The target is an SMI1/KNR4 family protein from Chitinophagaceae.

Target sequence: MNPLLQIQEQFGFAYPSLYHQLYADGMLDWGTFGPEWITKQFPELRKRPPLLLFANEFELMPIKDIQSQLEEFADPDYWMNINPALHFIPFAQNGAGDMFCFLQEEGNQENMPIAFLWHDANRAVCKAKNLQDFIFRSMLEAVADIEEPEYGLLEEENFREDLGNFLSSHQPYLSPRQYQIIAAIYSKDKNRNPLISEEELEDIIQKEIAWDRLDTTFPYQTN

Starting binder: GLEEARKRRRVAKALKMLRIAVKSWLIDADEAAEGRALIDRYDDSGDDDDYRVALARVKAYLKGR

Here is the predicted structure of the unmutated complex.
């Protein structure tokens, strides 16, 4: 059975069609972490990178973990003290325990904003008006602070191949214009460091994914 | 501003690498604590040298060094 449909039924929401497409395309599978992930799985994953594999702070939440995270969010004794009027649907996290969530609001199933919940403060950040814009933003952020030879999972010796594969695997989930912008930036001379400046990144984000809530914050806790 | 945003992104990048190393069983609890302390030092100082030390260490964890 499709695990996304089970989660939707259990918790009474619907994922956007783009998230279902990512699932059907195998893009929601980073493999299974363990002693051979780096040596055996990652080399295959980098040939067709799943969702945001090379994004800086993004770690995809395995579908099997989403159900338990949603159960914790619904628990009134959960330590984050999430306001029950806010409907967060987690799909990823970072290394600090901050979470990327769809923010379900009335009538927004196909365009649920992406909220980023700080684990250690009563703060949620509006990252994008929908998943497509979030993917676009995250792919640009991946190359905004690269110092040779220290690219994290984007290694110097594989940099061009990895970026090419990353762009190729994500093309179906971007608008033609979003793809064109990323392609132009990813094609820049790798001796540039970074491929885009923080100022250029901010300018592109403000122009291309403009949204009145973009990068605004709000409290997520009950008082 | 722009400098604070850069620091947060750099910290997040280093933490992703550390978490992958931990979840991939490449390092033990002492190494994980070492890596986290280096990242926290950069987060506190904002010093580019602290960032380079933290990033180099977590990169080494991923490469098995």
């Amino acid at each position: 059975m499709n695990p996304l449909l089970q989660i939707q039924e259990q918790f009474g929401f619907a994922y956007p069609s783009l998230y279902h497409q990512l699932y059907a395309d195998g893009m929601l599978d980073w493999g299974t972490f363990g002693p051979e992930w780096i040596t055996k799985q990652f080399p295959e994953l980098r040939k067709r990178p799943p969702l945001l594999l090379f994004a800086n702070e993004f770690e995809l939440m395995p579908i099997k973990d989403i159900q338990s995270q949603l159960e914790e969010f619904a628990d009134p004794d959960y330590w984050m003290n999430i306001n029950p009027a806010l409907h967060f649907i987690p799909f990823a996290q970072n290394g600090a325990g901050d979470m990327f969530c769809f923010l379900q609001e009335e009538g927004n199933q196909e365009n649920m904003p992406i909220a980023f919940l700080w684990h250690d403060a009563n703060r949620a950040v509006c990252k994008a008006k929908n998943l497509q814009d979030f993917i676009f933003r995250s792919m640009l952020e991946a190359v905004a602070d690269i110092e040779e030879p220290e690219y994290g999972l984007l290694e110097e010796e594989n940099f061009r191949e990895d970026l090419g594969n990353f762009l190729s695997s994500h093309q179906p989930y971007l608008s033609p214009r979003q793809y064109q912008i990323i392609a132009a930036i990813y094609s820049k001379d790798k001796n540039r460091n970074p491929l885009i400046s923080e100022e250029e990144l901010e300018d592109i984000i403000q122009k291309e994914i403009a949204w009145d809530r973009l990068d605004t914050t709000f409290p997520y806790q009950t008082n | 501003g722009l400098e604070e945003a850069r620091k947060r992104r750099r910290v997040a990048k280093a933490l992703k690498m550390l978490r992958i190393a931990v979840k991939s069983w490449l390092i033990d609890a002492d190494e994980a604590a070492e890596g986290r302390a280096l990242i926290d030092r950069y987060d506190d100082s904002g010093d580019d040298d602290d960032y380079r030390v933290a990033l180099a260490r977590v990169k080494a964890y991923l490469k098995g060094r």

All structures and outcomes here are computed predictions, and none has been tested experimentally.

## Mutant 1: R19K and I20Q

This pair in the binder's first helix was flagged for a possible loss of affinity. R19 had formed a salt bridge with target E59, while I20 nestled against target F33, W37 and L153. The mutant had no reliable docked structure. Polar glutamine may have suited that hydrophobic patch poorly, but the two mutations could not be judged separately.

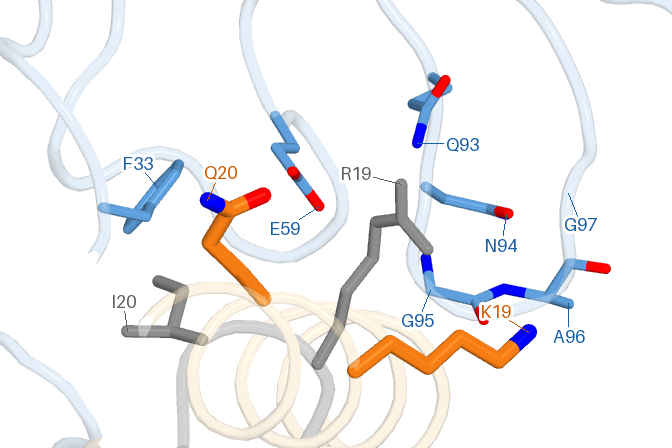
R19K and I20Q overlaid on the earlier pose near target F33, E59 and G95, with old side chains gray, new ones orange and target residues blue. The close-ups each come from a single predicted structure, whose polar contacts are dashed; the description keeps to bonds found in a majority of the models.

## Mutant 2: L55Y

With L55Y, predicted affinity stayed put. In the binder's third helix, leucine had rested against target E150, whereas tyrosine hydrogen-bonded to the backbone of target G152. The exchange appeared to be an even one, and the starting sequence remained the working design.

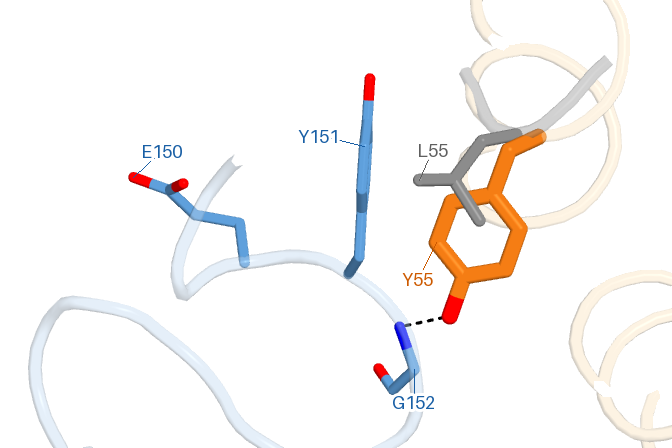
L55Y beside target E150, Y151 and G152.

## Mutant 3: K16A

K16A likely made a looser binder. The lysine had lain against target W30 and F58 and hydrogen-bonded to the backbone of target L53, A55 and F58. Alanine has neither the reach nor the amino group for that job, which may be why the model could not settle on a pose.

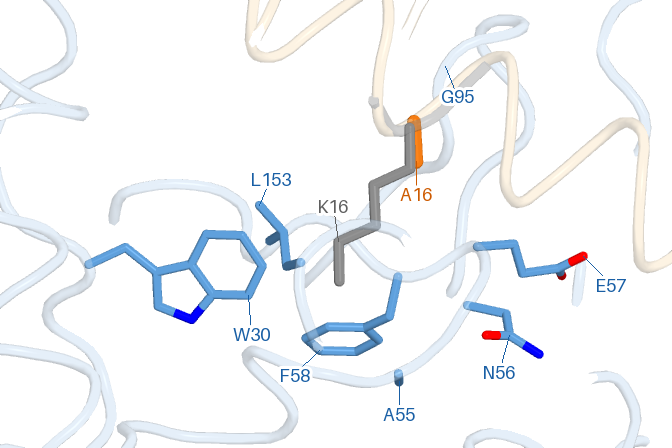
K16A overlaid on the earlier pose, near target W30, A55 and F58.

## Mutant 4: L15N and L62R

The predicted effect of L15N with L62R was detrimental. L15 had covered target G95 and A96, while L62, in the third helix, only grazed target I38 and L153. Both mutations put polar groups beside nonpolar surface, and either could have accounted for the uncertain docking.

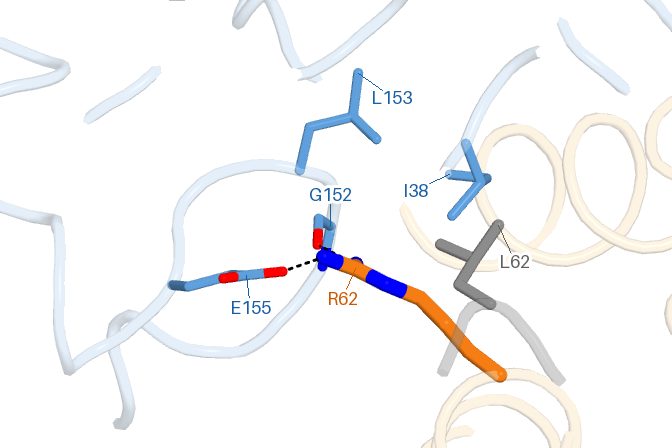
L62R near target I38, L153 and E155.

## Mutant 5: L26Y and K63H

L26Y with K63H raised a flag for weaker predicted binding. L26, in a binder loop, had touched target I38, and K63 had paired with target E157. Tyrosine is bulkier than leucine and histidine is mostly uncharged, but with no dependable pose, neither could be singled out.

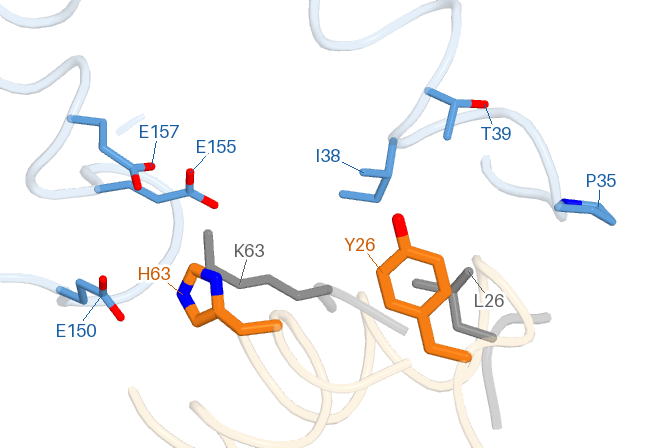
L26Y and K63H near target P35, I38 and E157.

## Mutant 6: A12F and L55F

With A12F and L55F together, predicted affinity rose. A12 had reached only target E57, but phenylalanine extended to N94 and A96 as well. F55 kept leucine's contact with target E150 and added G152. The broader packing apparently outweighed the loss of binder R6's salt bridge to target E198 and binder K13's hydrogen bond to the target D145 backbone. Both mutations entered the working design, their individual shares unresolved.

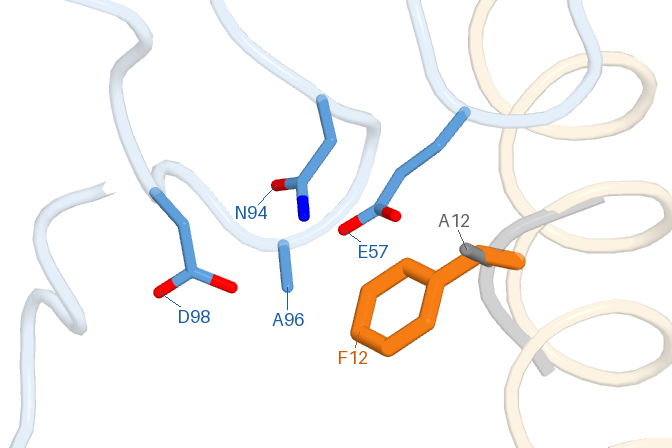
A12F beside target E57, N94 and A96.

## Mutant 7: R6Y

R6Y likely made a far looser binder than the working design. By now R6, early in the first helix, formed salt bridges with target D145 and E147. The mutant could not be placed with confidence, suggesting that a neutral ring was a poor substitute for positive charge at this acidic loop.

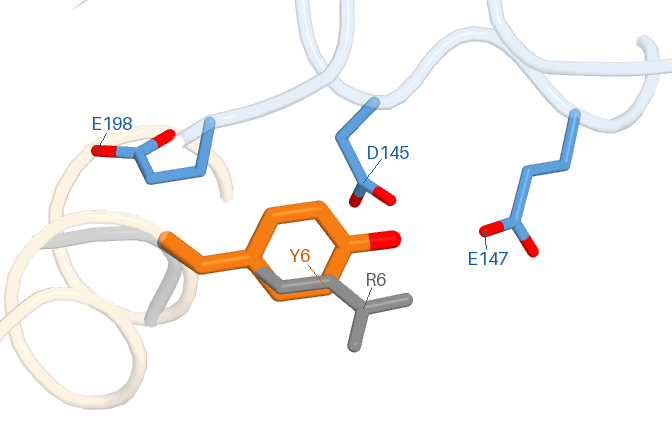
R6Y overlaid on the earlier pose, near target D145, E147 and E198.

## Mutant 8: K23L

The modelled effect of K23L on binding was strongly detrimental. Near the end of the first helix, K23 had laid its hydrocarbon stem against target F33 and paired its charged tip with target E59. Leucine could plausibly imitate the stem but not the tip, and no convincing complex emerged.

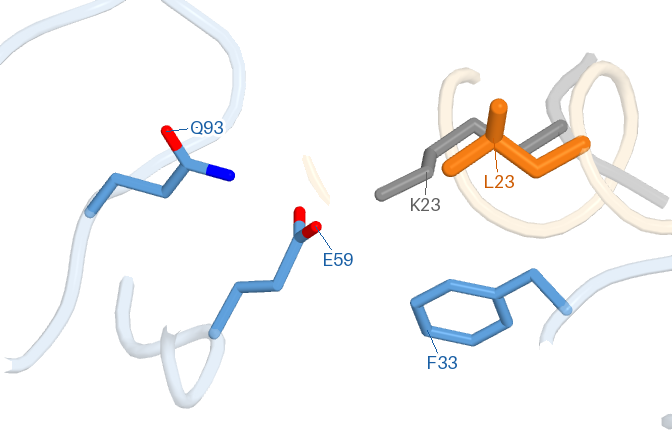
K23L near target F33, E59 and Q93.

## Mutant 9: I20P and R52Y

This pair was flagged for a large possible loss of affinity, and its docking was uncertain. Proline tends to disrupt helices, and here it replaced the isoleucine facing target F33, W37 and L153. In the third helix, R52Y removed the charge that had paired with target E148. Either could have done the damage.

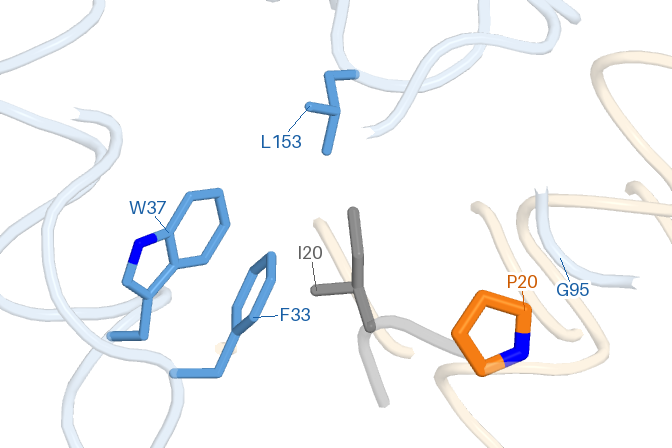
I20P overlaid on the earlier pose, near target F33, W37 and L153.

## Mutant 10: R19A and K23M

With R19A and K23M, predicted affinity fell sharply. Both original side chains had formed salt bridges with target E59, and neither replacement could. There was no trustworthy pose to inspect, but the K23L result suggested that losing the lysine might have been enough by itself.

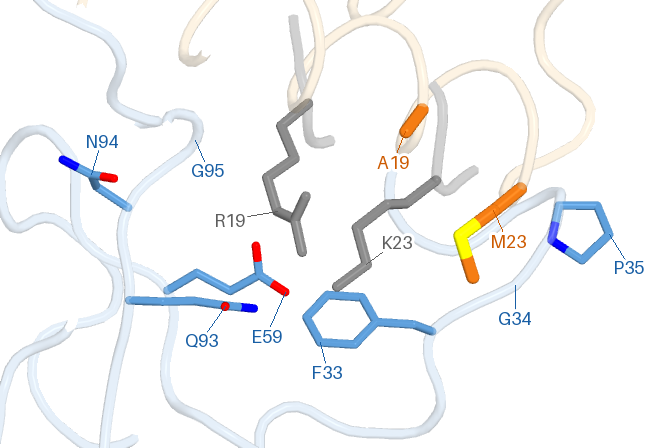
R19A and K23M near target F33, E59 and G95.

## Mutant 11: K23R

K23R likely loosened binding. Arginine preserved the packing on target F33 and the salt bridge to E59, and a backbone-to-backbone hydrogen bond with target G34 appeared. Farther away, binder L2 lost touch with target E199. The local contacts did not explain the decline, but positive charge alone seemed insufficient to replace lysine.

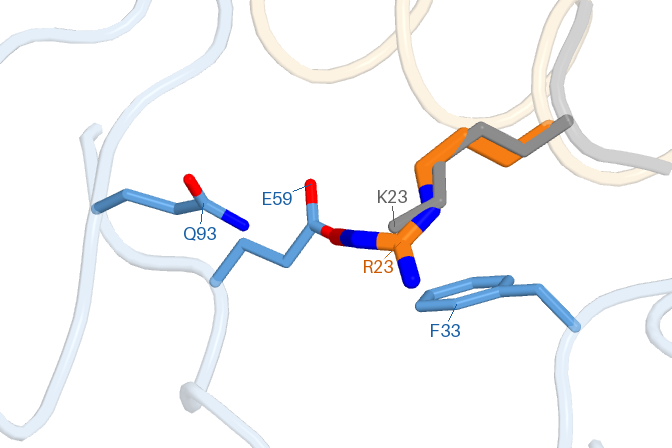
K23R beside target F33, E59 and Q93.

## Mutant 12: F12V and K23S

The predicted effect of F12V with K23S was strongly unfavorable, with no well-defined pose. Valine shrank the side chain that had spanned target E57, N94 and A96. Serine was uncharged and probably too short to take over lysine's contacts with target F33 and E59. Both may have contributed.

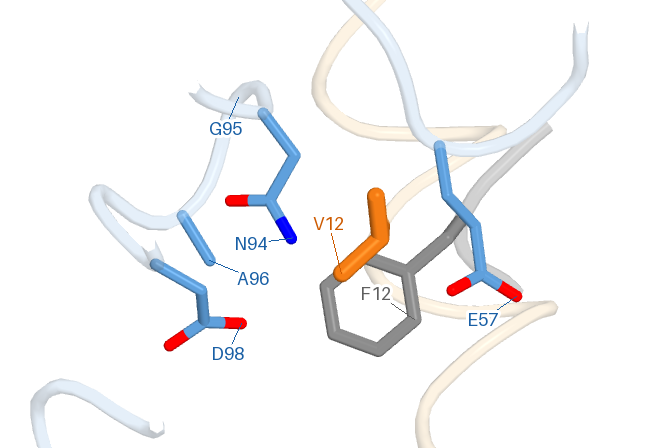
F12V near target E57, N94 and A96.

## Mutant 13: S24M and L62K

S24M with L62K drew a flag for much weaker predicted binding. S24 had only brushed the target loop around G34 and P35, and L62 had skimmed target I38 and L153. Methionine may have crowded the loop, or lysine may have suited its hydrophobic neighbors poorly. The docking was too uncertain to say.

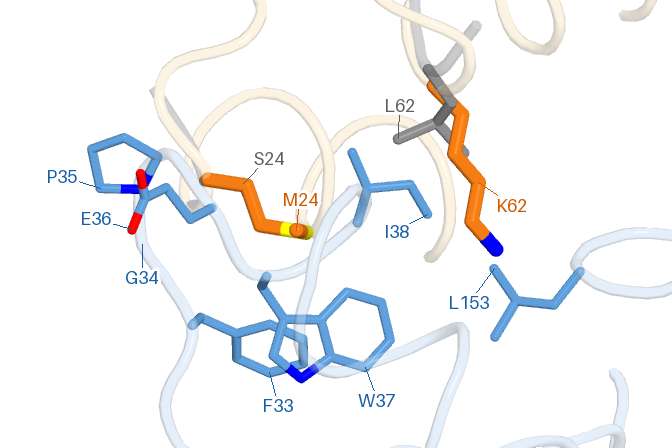
S24M and L62K overlaid on the earlier pose, near target G34, P35, I38 and L153.

## Mutant 14: R19T

With R19T, predicted affinity climbed sharply. Arginine had packed against target E59 and G95 and formed a salt bridge with E59, while threonine made only glancing contact with them. Elsewhere, binder L62 settled onto target I38, and binder K16 lost its packing against target F58.

These contacts did not readily explain so large a gain. Perhaps the smaller side chain let the helix sit more comfortably while K23 supplied the charge for E59. R19T joined the working design.

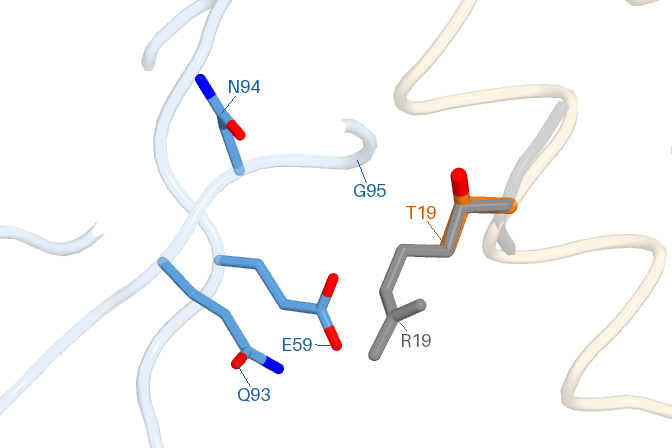
R19T beside target E59, N94 and G95.

## Mutant 15: F12A

F12A likely made a much looser binder. Alanine kept the contact with target E57 but no longer reached N94 or A96. Binder R8, K13 and L15 also lost contacts, with target E57, G152 and G95 respectively, although binder R52 gained a salt bridge to target E147. This reversal isolated the value of F12, whose ring seemed to help seat the surrounding helix.

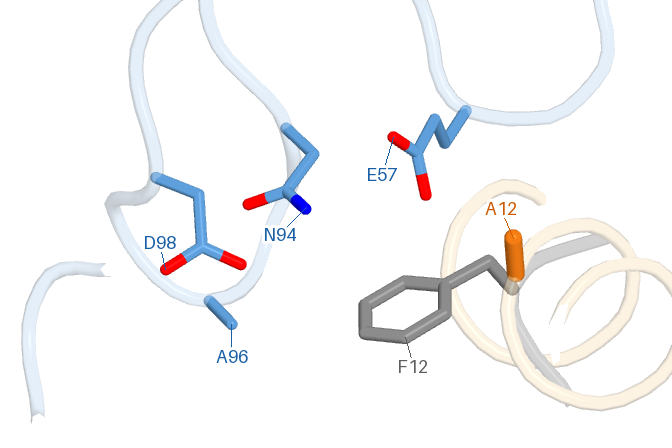
F12A beside target E57, N94 and A96.

## Mutant 16: K63R

The predicted effect of K63R was favorable. In the working design, this lysine near the binder's C-terminus no longer had a steady partner. Arginine packed against target E155, formed a salt bridge with it and hydrogen-bonded to the target L153 backbone. Its broad guanidinium group apparently earned enough to offset sitting near the positive target R46, and binder R6's lost packing on target D145. K63R was carried forward.

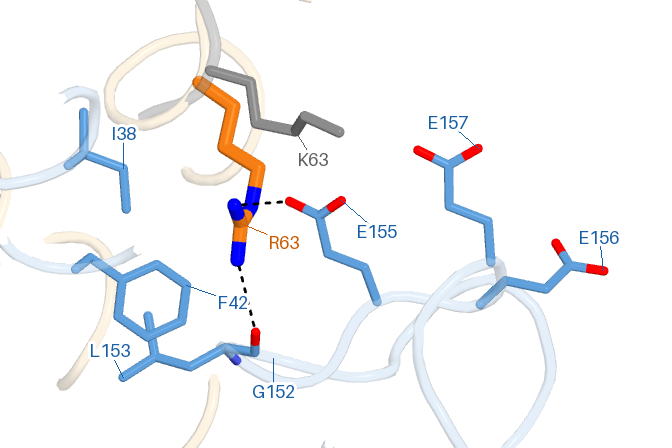
R63, introduced by K63R, near target L153, E155 and E157.

## Mutant 17: T19R and K23L

This pair was flagged for a steep possible drop in affinity, and it yielded no credible pose. T19, by now resting against target E59 and G95, reverted to arginine, while leucine replaced the lysine that had paired with E59. Restoring a positive charge one helical turn away did not appear to compensate for losing K23.

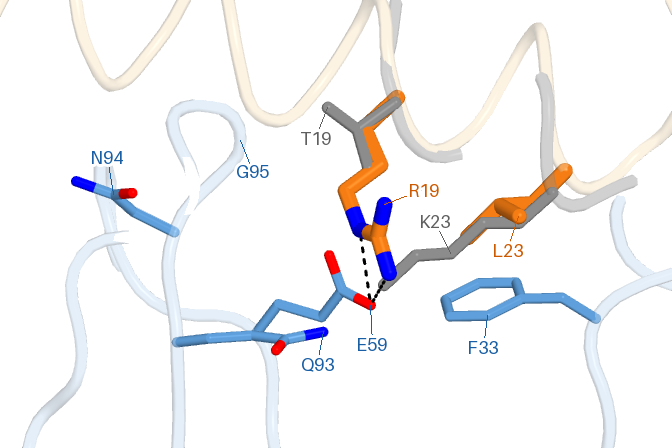
T19R and K23L near target F33, E59 and G95.

## What the target wants

The best design was mutant 16, carrying A12F, R19T, L55F and K63R. It was predicted to bind far better than the start, with a confidently modelled interface.

Final binder: GLEEARKRRRVFKALKMLTIAVKSWLIDADEAAEGRALIDRYDDSGDDDDYRVAFARVKAYLRGR

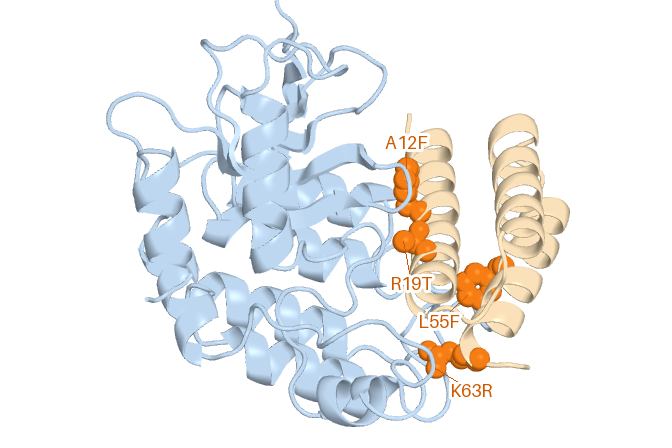
The final complex, with the target pale blue, the binder pale orange and side chains that differ from the start as orange spheres.

The predictions favored an interface carried mainly by the binder's first helix. Single mutations supported a positive R6 at target D145 and E147, a large aromatic F12 across target E57, N94 and A96, and a long K16 reaching the target backbone around A55. Beside target E59, they favored compact threonine over arginine at binder position 19, and lysine over both leucine and arginine at 23. In the third helix, they favored R63 for target E155 and the L153 backbone.

Less directly, they supported hydrophobic side chains at binder positions 15, 20 and 62, facing target A96, the F33/W37 patch and I38 respectively. Those positions were changed only in pairs, and F55's own contribution was likewise never isolated.

The predictions argued against shrinking binder F12 or K16, neutralizing R6 or K23 and, more tentatively, putting polar residues or proline on the hydrophobic face. They also cautioned against chasing every salt bridge, since R19T gave one up and was predicted to bind far better.